A lone aspartate interrupts a strand of alanines and valine on the target, a DUF2141 domain-containing protein, placing a charge in the middle of the site that this nanobody is modelled to cover. Every structure and outcome here comes from a prediction model, so each is a plausible guess about binding, not a measurement.

Target sequence: MIVRPALLALMLAAGSAAAADLTVTVSDIRVQTGQLKIAVIGSAEGWDGKAKPAAVDAAPAAGTQATFRFADLPPGAYAVQVMHDENDNGKLDTNFVGMPIEGYGFSNNPPVMRKPTWDEARFELAADGATLVVHLR

Starting nanobody: EVQLVESGGGLVQPGGSLRLSCAASGFTFSNYAMSWVRQAPGKGLEWVATISHSGDKTDYVDSVKGRFTISRDNAKKSLYLQMNSLRAEDTAVYYCAKVTDFFGGDGSRGQGTLVTVSS

Modelled complex:
Amino acid sequence: MIVRPALLALMLAAGSAAAADLTVTVSDIRVQTGQLKIAVIGSAEGWDGKAKPAAVDAAPAAGTQATFRFADLPPGAYAVQVMHDENDNGKLDTNFVGMPIEGYGFSNNPPVMRKPTWDEARFELAADGATLVVHLR
Amino acid sequence: EVQLVESGGGLVQPGGSLRLSCAASGFTFSNYAMSWVRQAPGKGLEWVATISHSGDKTDYVDSVKGRFTISRDNAKKSLYLQMNSLRAEDTAVYYCAKVTDFFGGDGSRGQGTLVTVSS
Repeated sequence: MIVRPALLALMLAAGSAAAADLTVTVSDIRVQTGQLKIAVIGSAEGWDGKAKPAAVDAAPAAGTQATFRFADLPPGAYAVQVMHDENDNGKLDTNFVGMPIEGYGFSNNPPVMRKPTWDEARFELAADGATLVVHLR
Repeated sequence: EVQLVESGGGLVQPGGSLRLSCAASGFTFSNYAMSWVRQAPGKGLEWVATISHSGDKTDYVDSVKGRFTISRDNAKKSLYLQMNSLRAEDTAVYYCAKVTDFFGGDGSRGQGTLVTVSS
């Protein structure tokens, strides 16, 4: 009797999904129009626009706060950036370039009047997860 | 390389329904919000709907609310648009689009699928 080994069971080891949960609450949403856009950046190169984000999400600006949840992120260093696109005009990326930009924020809420550096915005996402609040300005 | 392939367009009478599909590859689909955009003949691109990366939040342009439903299947790396109660003004090429960071949209979208609503 030929026994077929179940090699797939070893490849499905539950420990292969080393993943952490990130929860980001965006606060100080001043108007309830348009969309919030959030990027989770996994490297300094990504923060400088030279690598792709780890995740990008969007949701309606439907309240004074909004919560974004990201599962299955490898533990490590991340930074978060948020923008409120208040002109929900139905055109892809068009009004972002030409419209007033109120409502932006970054992880750690650094008190700077410029885009923070990677080191100012980054936090450690441990295997047991993280919860952040990002205040829009 | 990001690839987005739309399908499901066609000719339909007013009041009819169509379901559009988009197959995605070349990126971690479940980590990205996705949109449908459309381009009517002789017009610019119009945003139609957006769905969050997990699928729990959606948004629509006012002209399609109550008629269109965006959905996704992250296991199948697929995005959908159920279009009901179609009208002549819904005639357009429909594109599946990946939402990118807010400092520089890359315009990643497929080749589109034509929807024609006509008597």

Numbering runs sequentially along each chain, not by an antibody scheme. In the starting model, the binder's first loop, CDR1, pairs its backbone with target Val56. CDR2 meets the aspartate, Asp57, along with target Ala59 and Phe70. CDR3 lies against target Gln81 to Met83, and the framework touches the target loop carrying Gly90 and Leu92. Every change is made in the binder, and each candidate is compared with its parent, the best design so far.

## Candidate 1

Histidine 53 changes to serine, and phenylalanine 102 to isoleucine. His53 touches target Asp57, Arg69 and Phe70, while Phe102 covers target Gln81, Val82 and Met83. The calculation disfavors the pair, and the starting design stays. The binder cannot be placed reliably. Both side chains shrink and may bury less surface, but their effects cannot be separated.

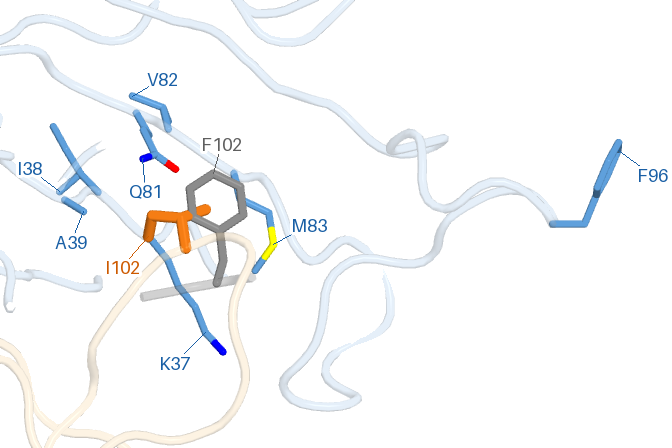
Phenylalanine 102 (gray) to isoleucine (orange), with target residues including Gln81, Val82 and Met83 in blue. Only one of the repeated predictions is pictured each time, with dashes for its possible hydrogen bonds; only those that persist from model to model count as bonds in the text.

## Candidate 2

Histidine 53 changes to leucine. The histidine rests against target Asp57 and Phe70 and hydrogen-bonds to the backbone of Arg69. This candidate is favored and becomes the parent. Leu53 loses the Arg69 bond but keeps the other contacts, including its own backbone bond to Asp57. A nonpolar side chain probably suits the Phe70 ring well enough to outweigh the loss.

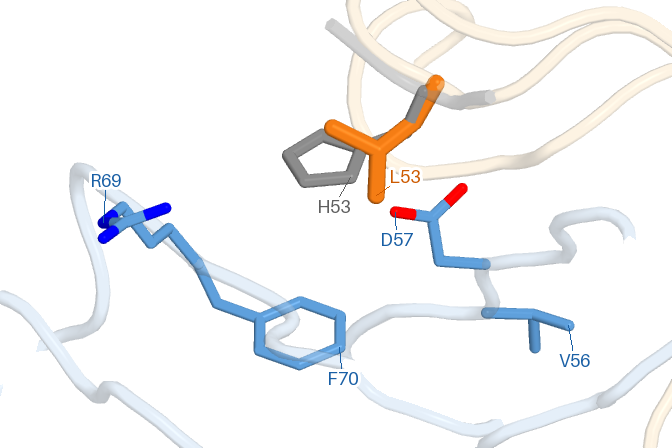
Histidine 53 to leucine, beside target Asp57, Arg69 and Phe70.

## Candidate 3

Threonine 58, which grazes target Pro60, changes to isoleucine, and aspartate 101, which touches target Pro53, to leucine. The calculation is indifferent, so neither is kept. Ile58 stays peripheral, while Leu101 reaches target Lys37, Ile38, Ala39, Gln81 and Val82. Binder Phe102 already covers much of that patch in the parent, which may be why the new contacts bring no gain.

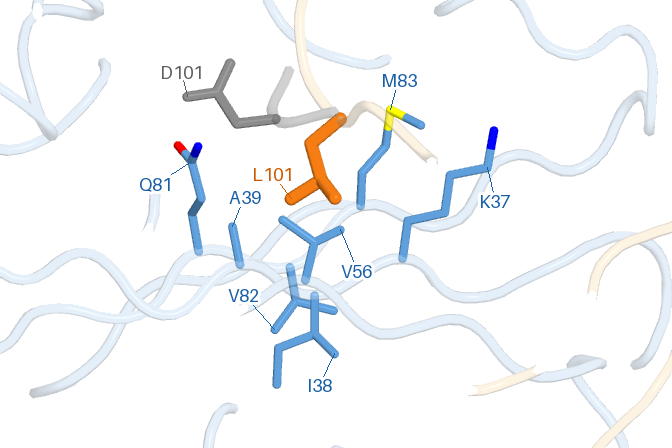
Aspartate 101 to leucine, with target Lys37, Ile38, Ala39 and Gln81.

## Candidate 4

Lysine 57, lying against target Ala59, changes to arginine. The calculation favors it, and it is carried forward. Arg57 keeps that contact, adds target Phe68 and hydrogen-bonds to the backbone of Thr67. The charge is unchanged, so the gain probably comes from the longer reach and flat, hydrogen-bonding guanidinium group.

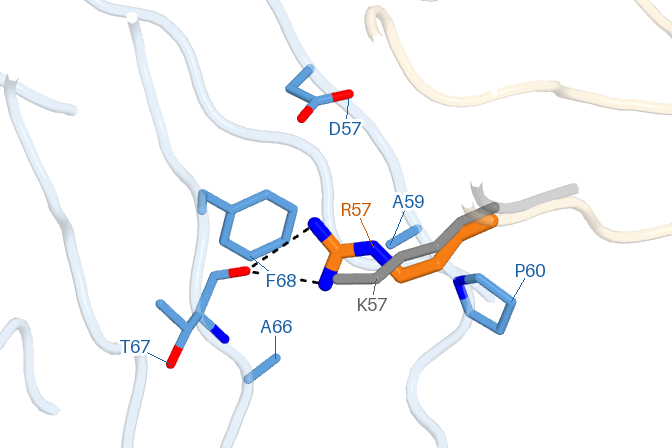
Lysine 57 to arginine, near target Ala59, Thr67 and Phe68.

## Candidate 5

Leucine 53 changes to phenylalanine, and threonine 100 to arginine. Leu53 sits against target Asp57 and Phe70, whereas Thr100 only brushes target Val56. The pair is strongly disfavored and dropped. No dependable complex emerges. Either larger side chain could crowd the interface.

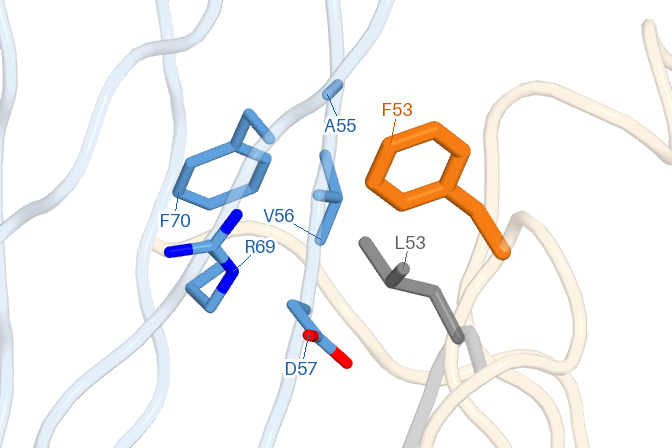
Leucine 53 to phenylalanine, beside target Asp57 and Phe70.

## Candidate 6

Tyrosine 32 changes to phenylalanine, and phenylalanine 102 to glutamate. Tyr32 hydrogen-bonds to the backbone of target Pro53 and touches Val56. Phe102 contacts target Lys37, Ile38 and Gln81 to Met83. Favored by the calculation, this becomes the new parent.

The binder shifts, with Phe32 lying against target Pro53, Ala55 and Val56. Glu102 bonds through its backbone to target Lys37, binder Phe103 reaches target Met83, and binder Lys98 is no longer near the like charge of target Lys52. The gain may come from this overall rearrangement, and neither change can take sole credit.

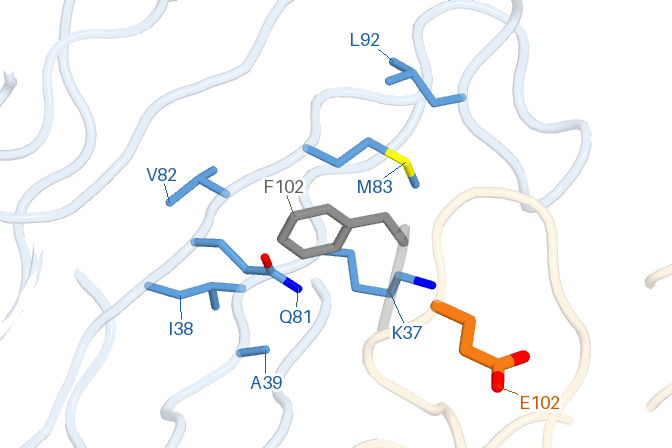
Phenylalanine 102 to glutamate, with target Lys37, Gln81 and Met83.

## Candidate 7

Asparagine 31 changes to aspartate. Asn31 touches target Ala55 and pairs backbones with Val56. The change is disfavored, and the parent stands. Asp31 keeps both contacts, so they do not explain the result. Its negative charge may be unwelcome near target Asp72.

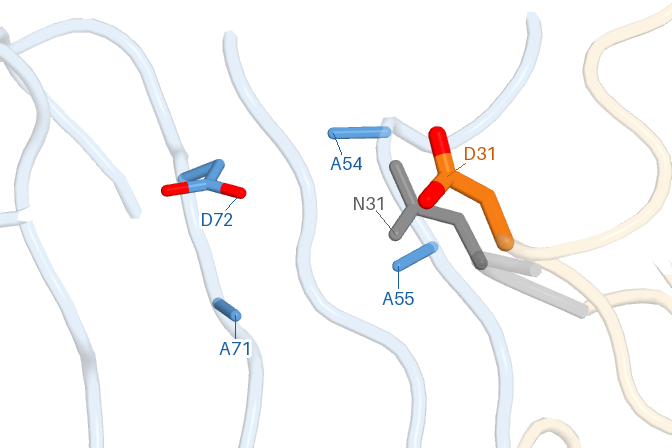
Asparagine 31 to aspartate, near target Ala54, Ala55 and Asp72.

## Candidate 8

Threonine 50, in light contact with target Gln35 and Ala58, changes to tyrosine. The calculation strongly disfavors it, so threonine stays. Tyr50 touches target Gln35 and Ala58 to Pro60, and hydrogen-bonds to the Ala59 backbone. The binder shifts and gains contacts elsewhere, but its Ala33 leaves target Ala58 and its Phe103 leaves target Met83. The ring may wedge the binder out of a better fit, despite the added contacts.

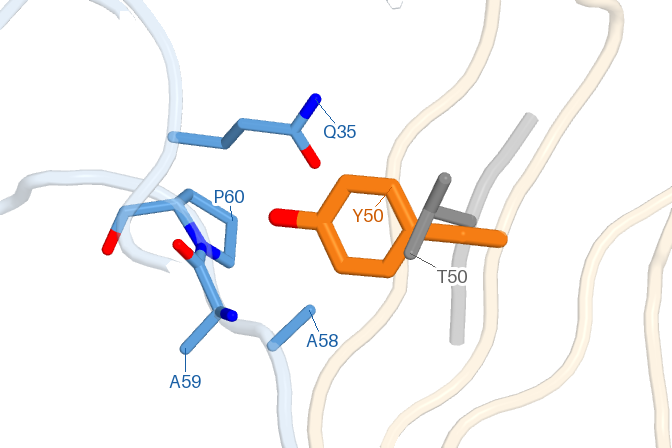
Threonine 50 to tyrosine, with target Gln35, Ala58, Ala59 and Pro60.

## Candidate 9

Leucine 53, resting on target Asp57 and Phe70, changes to aspartate. This is strongly disfavored and discarded. The model settles on no trustworthy arrangement, but a carboxylate here would probably repel Asp57 and offer Phe70 little nonpolar surface.

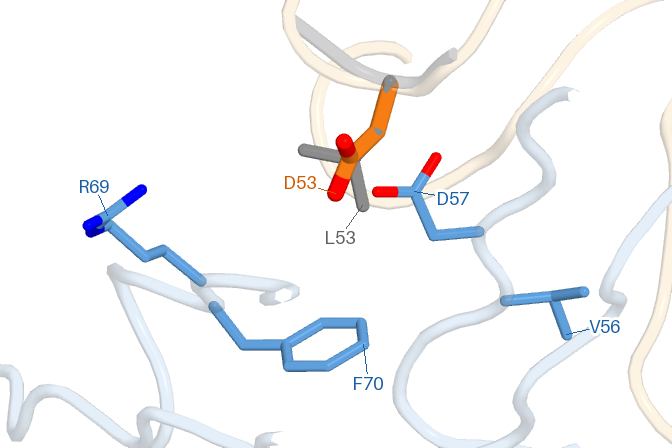
Leucine 53 to aspartate, laid onto the parent's pose beside target Asp57 and Phe70.

## Candidate 10

Leucine 53 changes to tyrosine, at the same contact with target Asp57 and Phe70. The calculation strongly disfavors the change, and leucine remains. The binder's position is too uncertain to read contacts from. A long, rigid ring may not fit a space that accepts leucine or the smaller histidine ring.

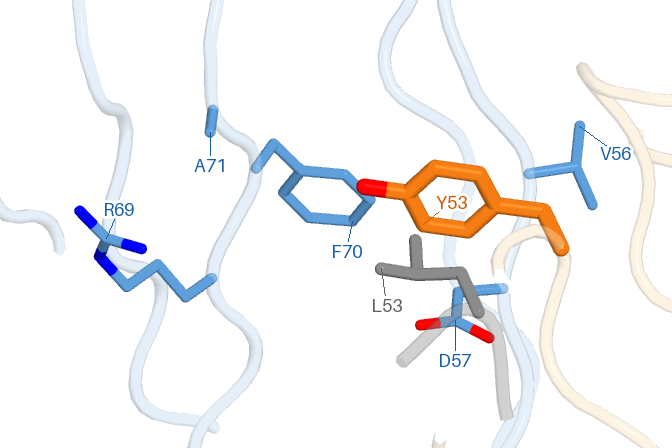
Leucine 53 to tyrosine, near target Asp57, Arg69 and Phe70.

## Candidate 11

Asparagine 31 and arginine 57 both change to leucine. Asn31 meets target Ala55 and Val56, and Arg57 meets target Ala59, Thr67 and Phe68. Strongly disfavored, the pair is set aside. Leu31 keeps its contacts and adds target Leu73, while Leu57 retains only Ala59. Losing the Thr67 bond and Phe68 contact is a plausible cause, though neither change is tested alone.

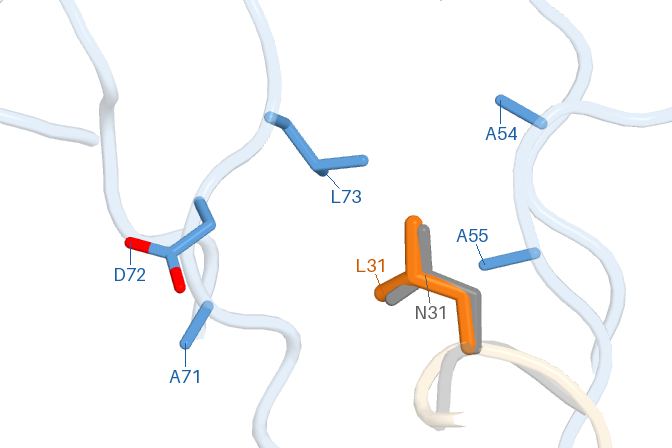
Asparagine 31 to leucine, with target Ala55, Asp72 and Leu73.

## Candidate 12

Alanine 33 changes to arginine. Ala33 pairs backbones with target Val56 and nestles against Asp57 and Ala58. The candidate is strongly disfavored and goes no further. No reliable bound structure is predicted. Although arginine could in principle pair with Asp57, the closely spaced backbones probably leave it no room.

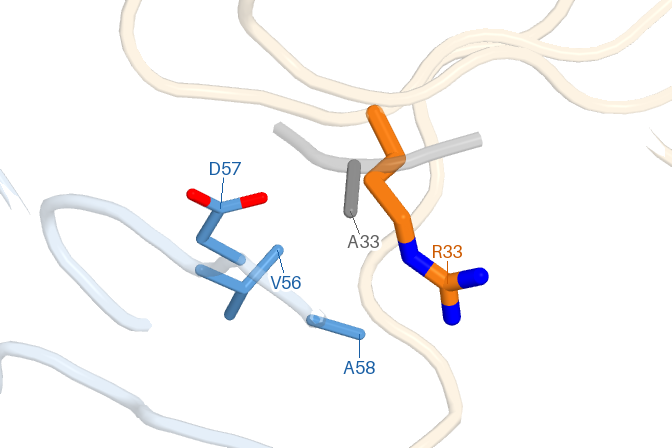
Alanine 33 to arginine, beside target Val56, Asp57 and Ala58.

## Candidate 13

Phenylalanine 32, which covers target Pro53, Ala55 and Val56, changes to valine. The change is neither favored nor disfavored, and the parent is retained. Val32 only skims target Val56, but the binder shifts, bringing its Val99 onto target Ala58 and its Phe103 onto target Ala39. These contacts may compensate for the missing ring.

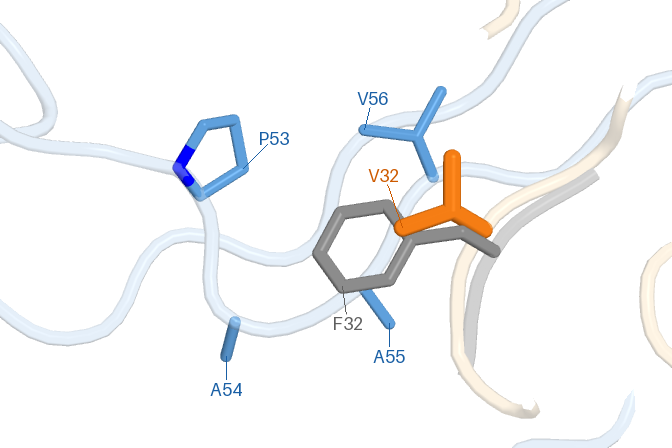
Phenylalanine 32 to valine, with target Pro53, Ala55 and Val56.

## Candidate 14

Leucine 53 changes to arginine, and aspartate 101 to lysine. Leu53 contacts target Asp57 and Phe70, while Asp101 touches target Pro53 and bonds through its backbone to Gln81. The calculation strongly disfavors the combination, and neither change survives. Without a credible complex, the cause is uncertain. Either long, charged side chain could be costly to bury against nonpolar surface.

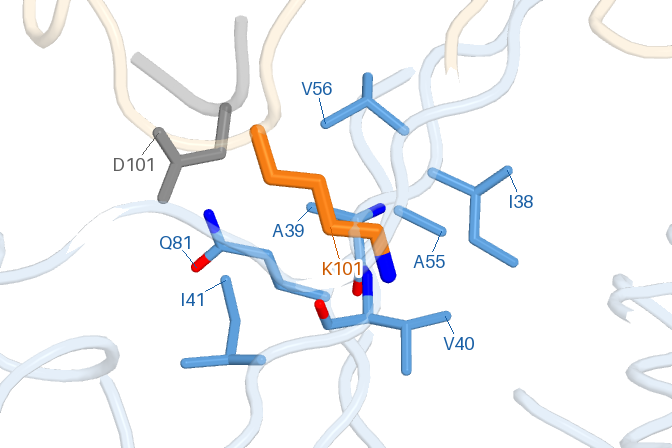
Aspartate 101 to lysine, laid onto the parent's pose near target Ile38, Ala39 and Gln81.

## Candidate 15

Phenylalanine 32 changes to tyrosine, and arginine 57 to lysine. Phe32 touches target Pro53, Ala55 and Val56, and Arg57 touches target Ala59, Thr67 and Phe68. This pair is disfavored, leaving the parent in place. Tyr32 regains its bond to the Pro53 backbone, but Lys57 reaches only Ala59. Lysine is the likelier cause, given the isolated comparison in candidate 4.

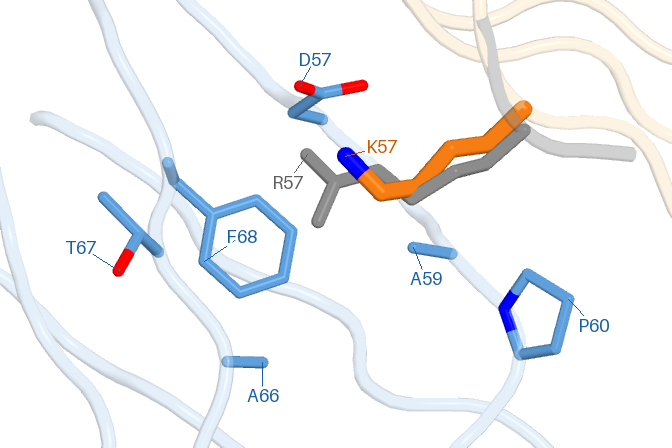
Arginine 57 to lysine, near target Ala59, Thr67 and Phe68.

## Candidate 16

Threonine 58, at the edge of target Pro60, changes to asparagine. The calculation shows no real preference, so threonine is kept. Although the binder shifts, Asn58 still only grazes Pro60. This side chain probably contributes little to the interface.

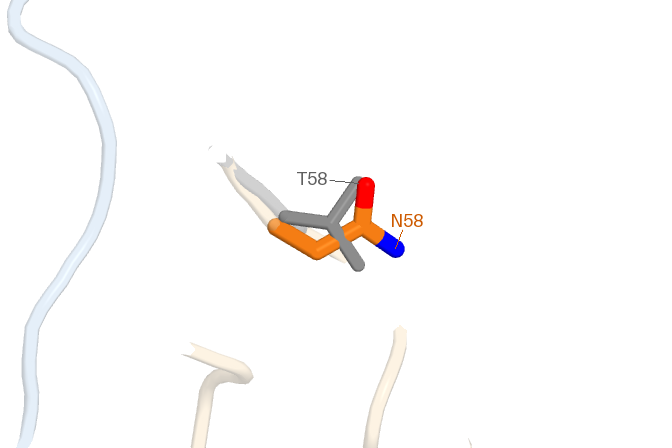
Threonine 58 to asparagine, with no target residue close enough to draw.

## Candidate 17

Phenylalanine 32 changes to tyrosine, and aspartate 101 to leucine. Phe32 lies on target Pro53, Ala55 and Val56, while Asp101 contacts target Pro53 and Gln81. The calculation favors this candidate, making it the parent.

Tyr32 bonds to the Pro53 backbone, and Leu101 settles against target Lys37, Ile38, Ala39, Gln81 and Met83. The binder shifts, bringing its Leu45 onto target Leu92. Unlike in candidate 3, Leu101 has glutamate as its neighbor, so it may now fill space vacated by Phe102. That is an inference, since two changes arrive together.

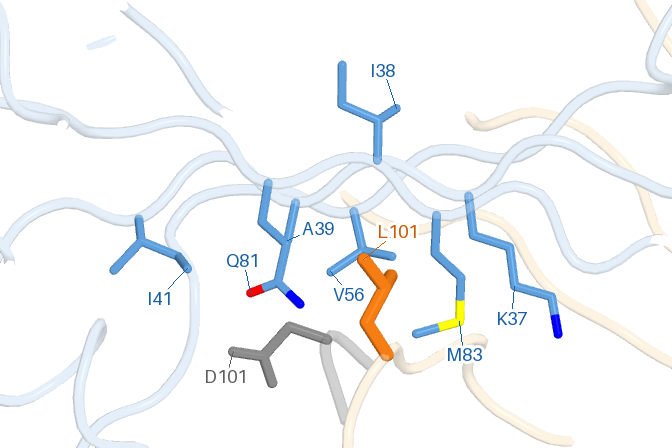
Aspartate 101 to leucine, with target Lys37, Ile38, Ala39, Gln81 and Met83.

## Candidate 18

Tyrosine 32 changes to phenylalanine, and alanine 33 to tryptophan. Tyr32 contacts target Pro53 and Val56, and Ala33 lies along target Val56 to Ala58. The pair is strongly disfavored and not adopted. The model cannot position the binder with confidence. Phenylalanine is tolerated at 32 in earlier candidates, so suspicion falls on tryptophan crowding the paired backbones.

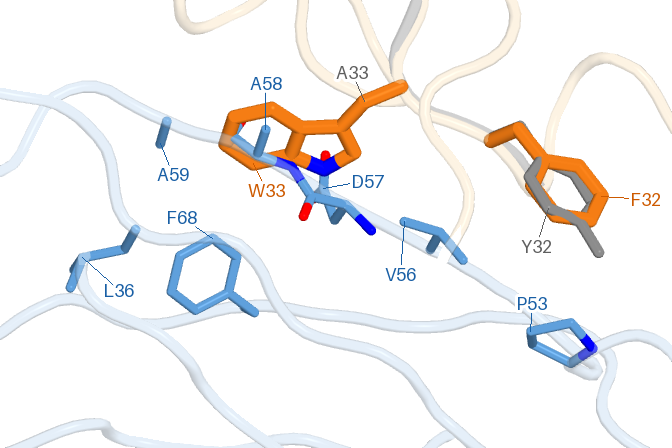
Alanine 33 to tryptophan and tyrosine 32 to phenylalanine, laid onto the parent's pose near target Pro53, Val56, Asp57 and Ala58.

## The final design

Candidate 17 is the best overall. It carries Leu53, Arg57, Leu101 and Glu102, is strongly favored over the start, and has a confidently predicted interface.

Final nanobody: EVQLVESGGGLVQPGGSLRLSCAASGFTFSNYAMSWVRQAPGKGLEWVATISLSGDRTDYVDSVKGRFTISRDNAKKSLYLQMNSLRAEDTAVYYCAKVTLEFGGDGSRGQGTLVTVSS

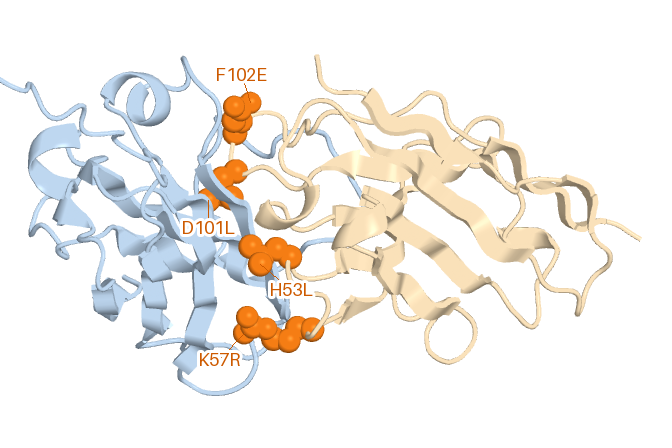
The whole final complex, with the target pale blue, the binder pale orange and side chains that differ from the start as orange spheres.

## What this target wants

The predictions favor a binder whose residues 31 and 33 pair backbones with target Val56, with neutral asparagine at 31 and small alanine at 33. They favor leucine at binder position 53, against target Asp57 and Phe70, and arginine at 57, reaching target Thr67 and Phe68. The target patch spanning Lys37 to Ala39, Gln81 and Met83 appears best served by binder Leu101 with Glu102 beside it, although neither is tested alone. Binder framework residues Val37, Leu45 and Trp47 complete the interface at target Gly90 and Leu92.

Binder positions 32 and 58 look tolerant. The predictions argue against bulk at 33 or 50, aspartate or a large ring at 53, a negative charge at 31, and shorter replacements for arginine at 57.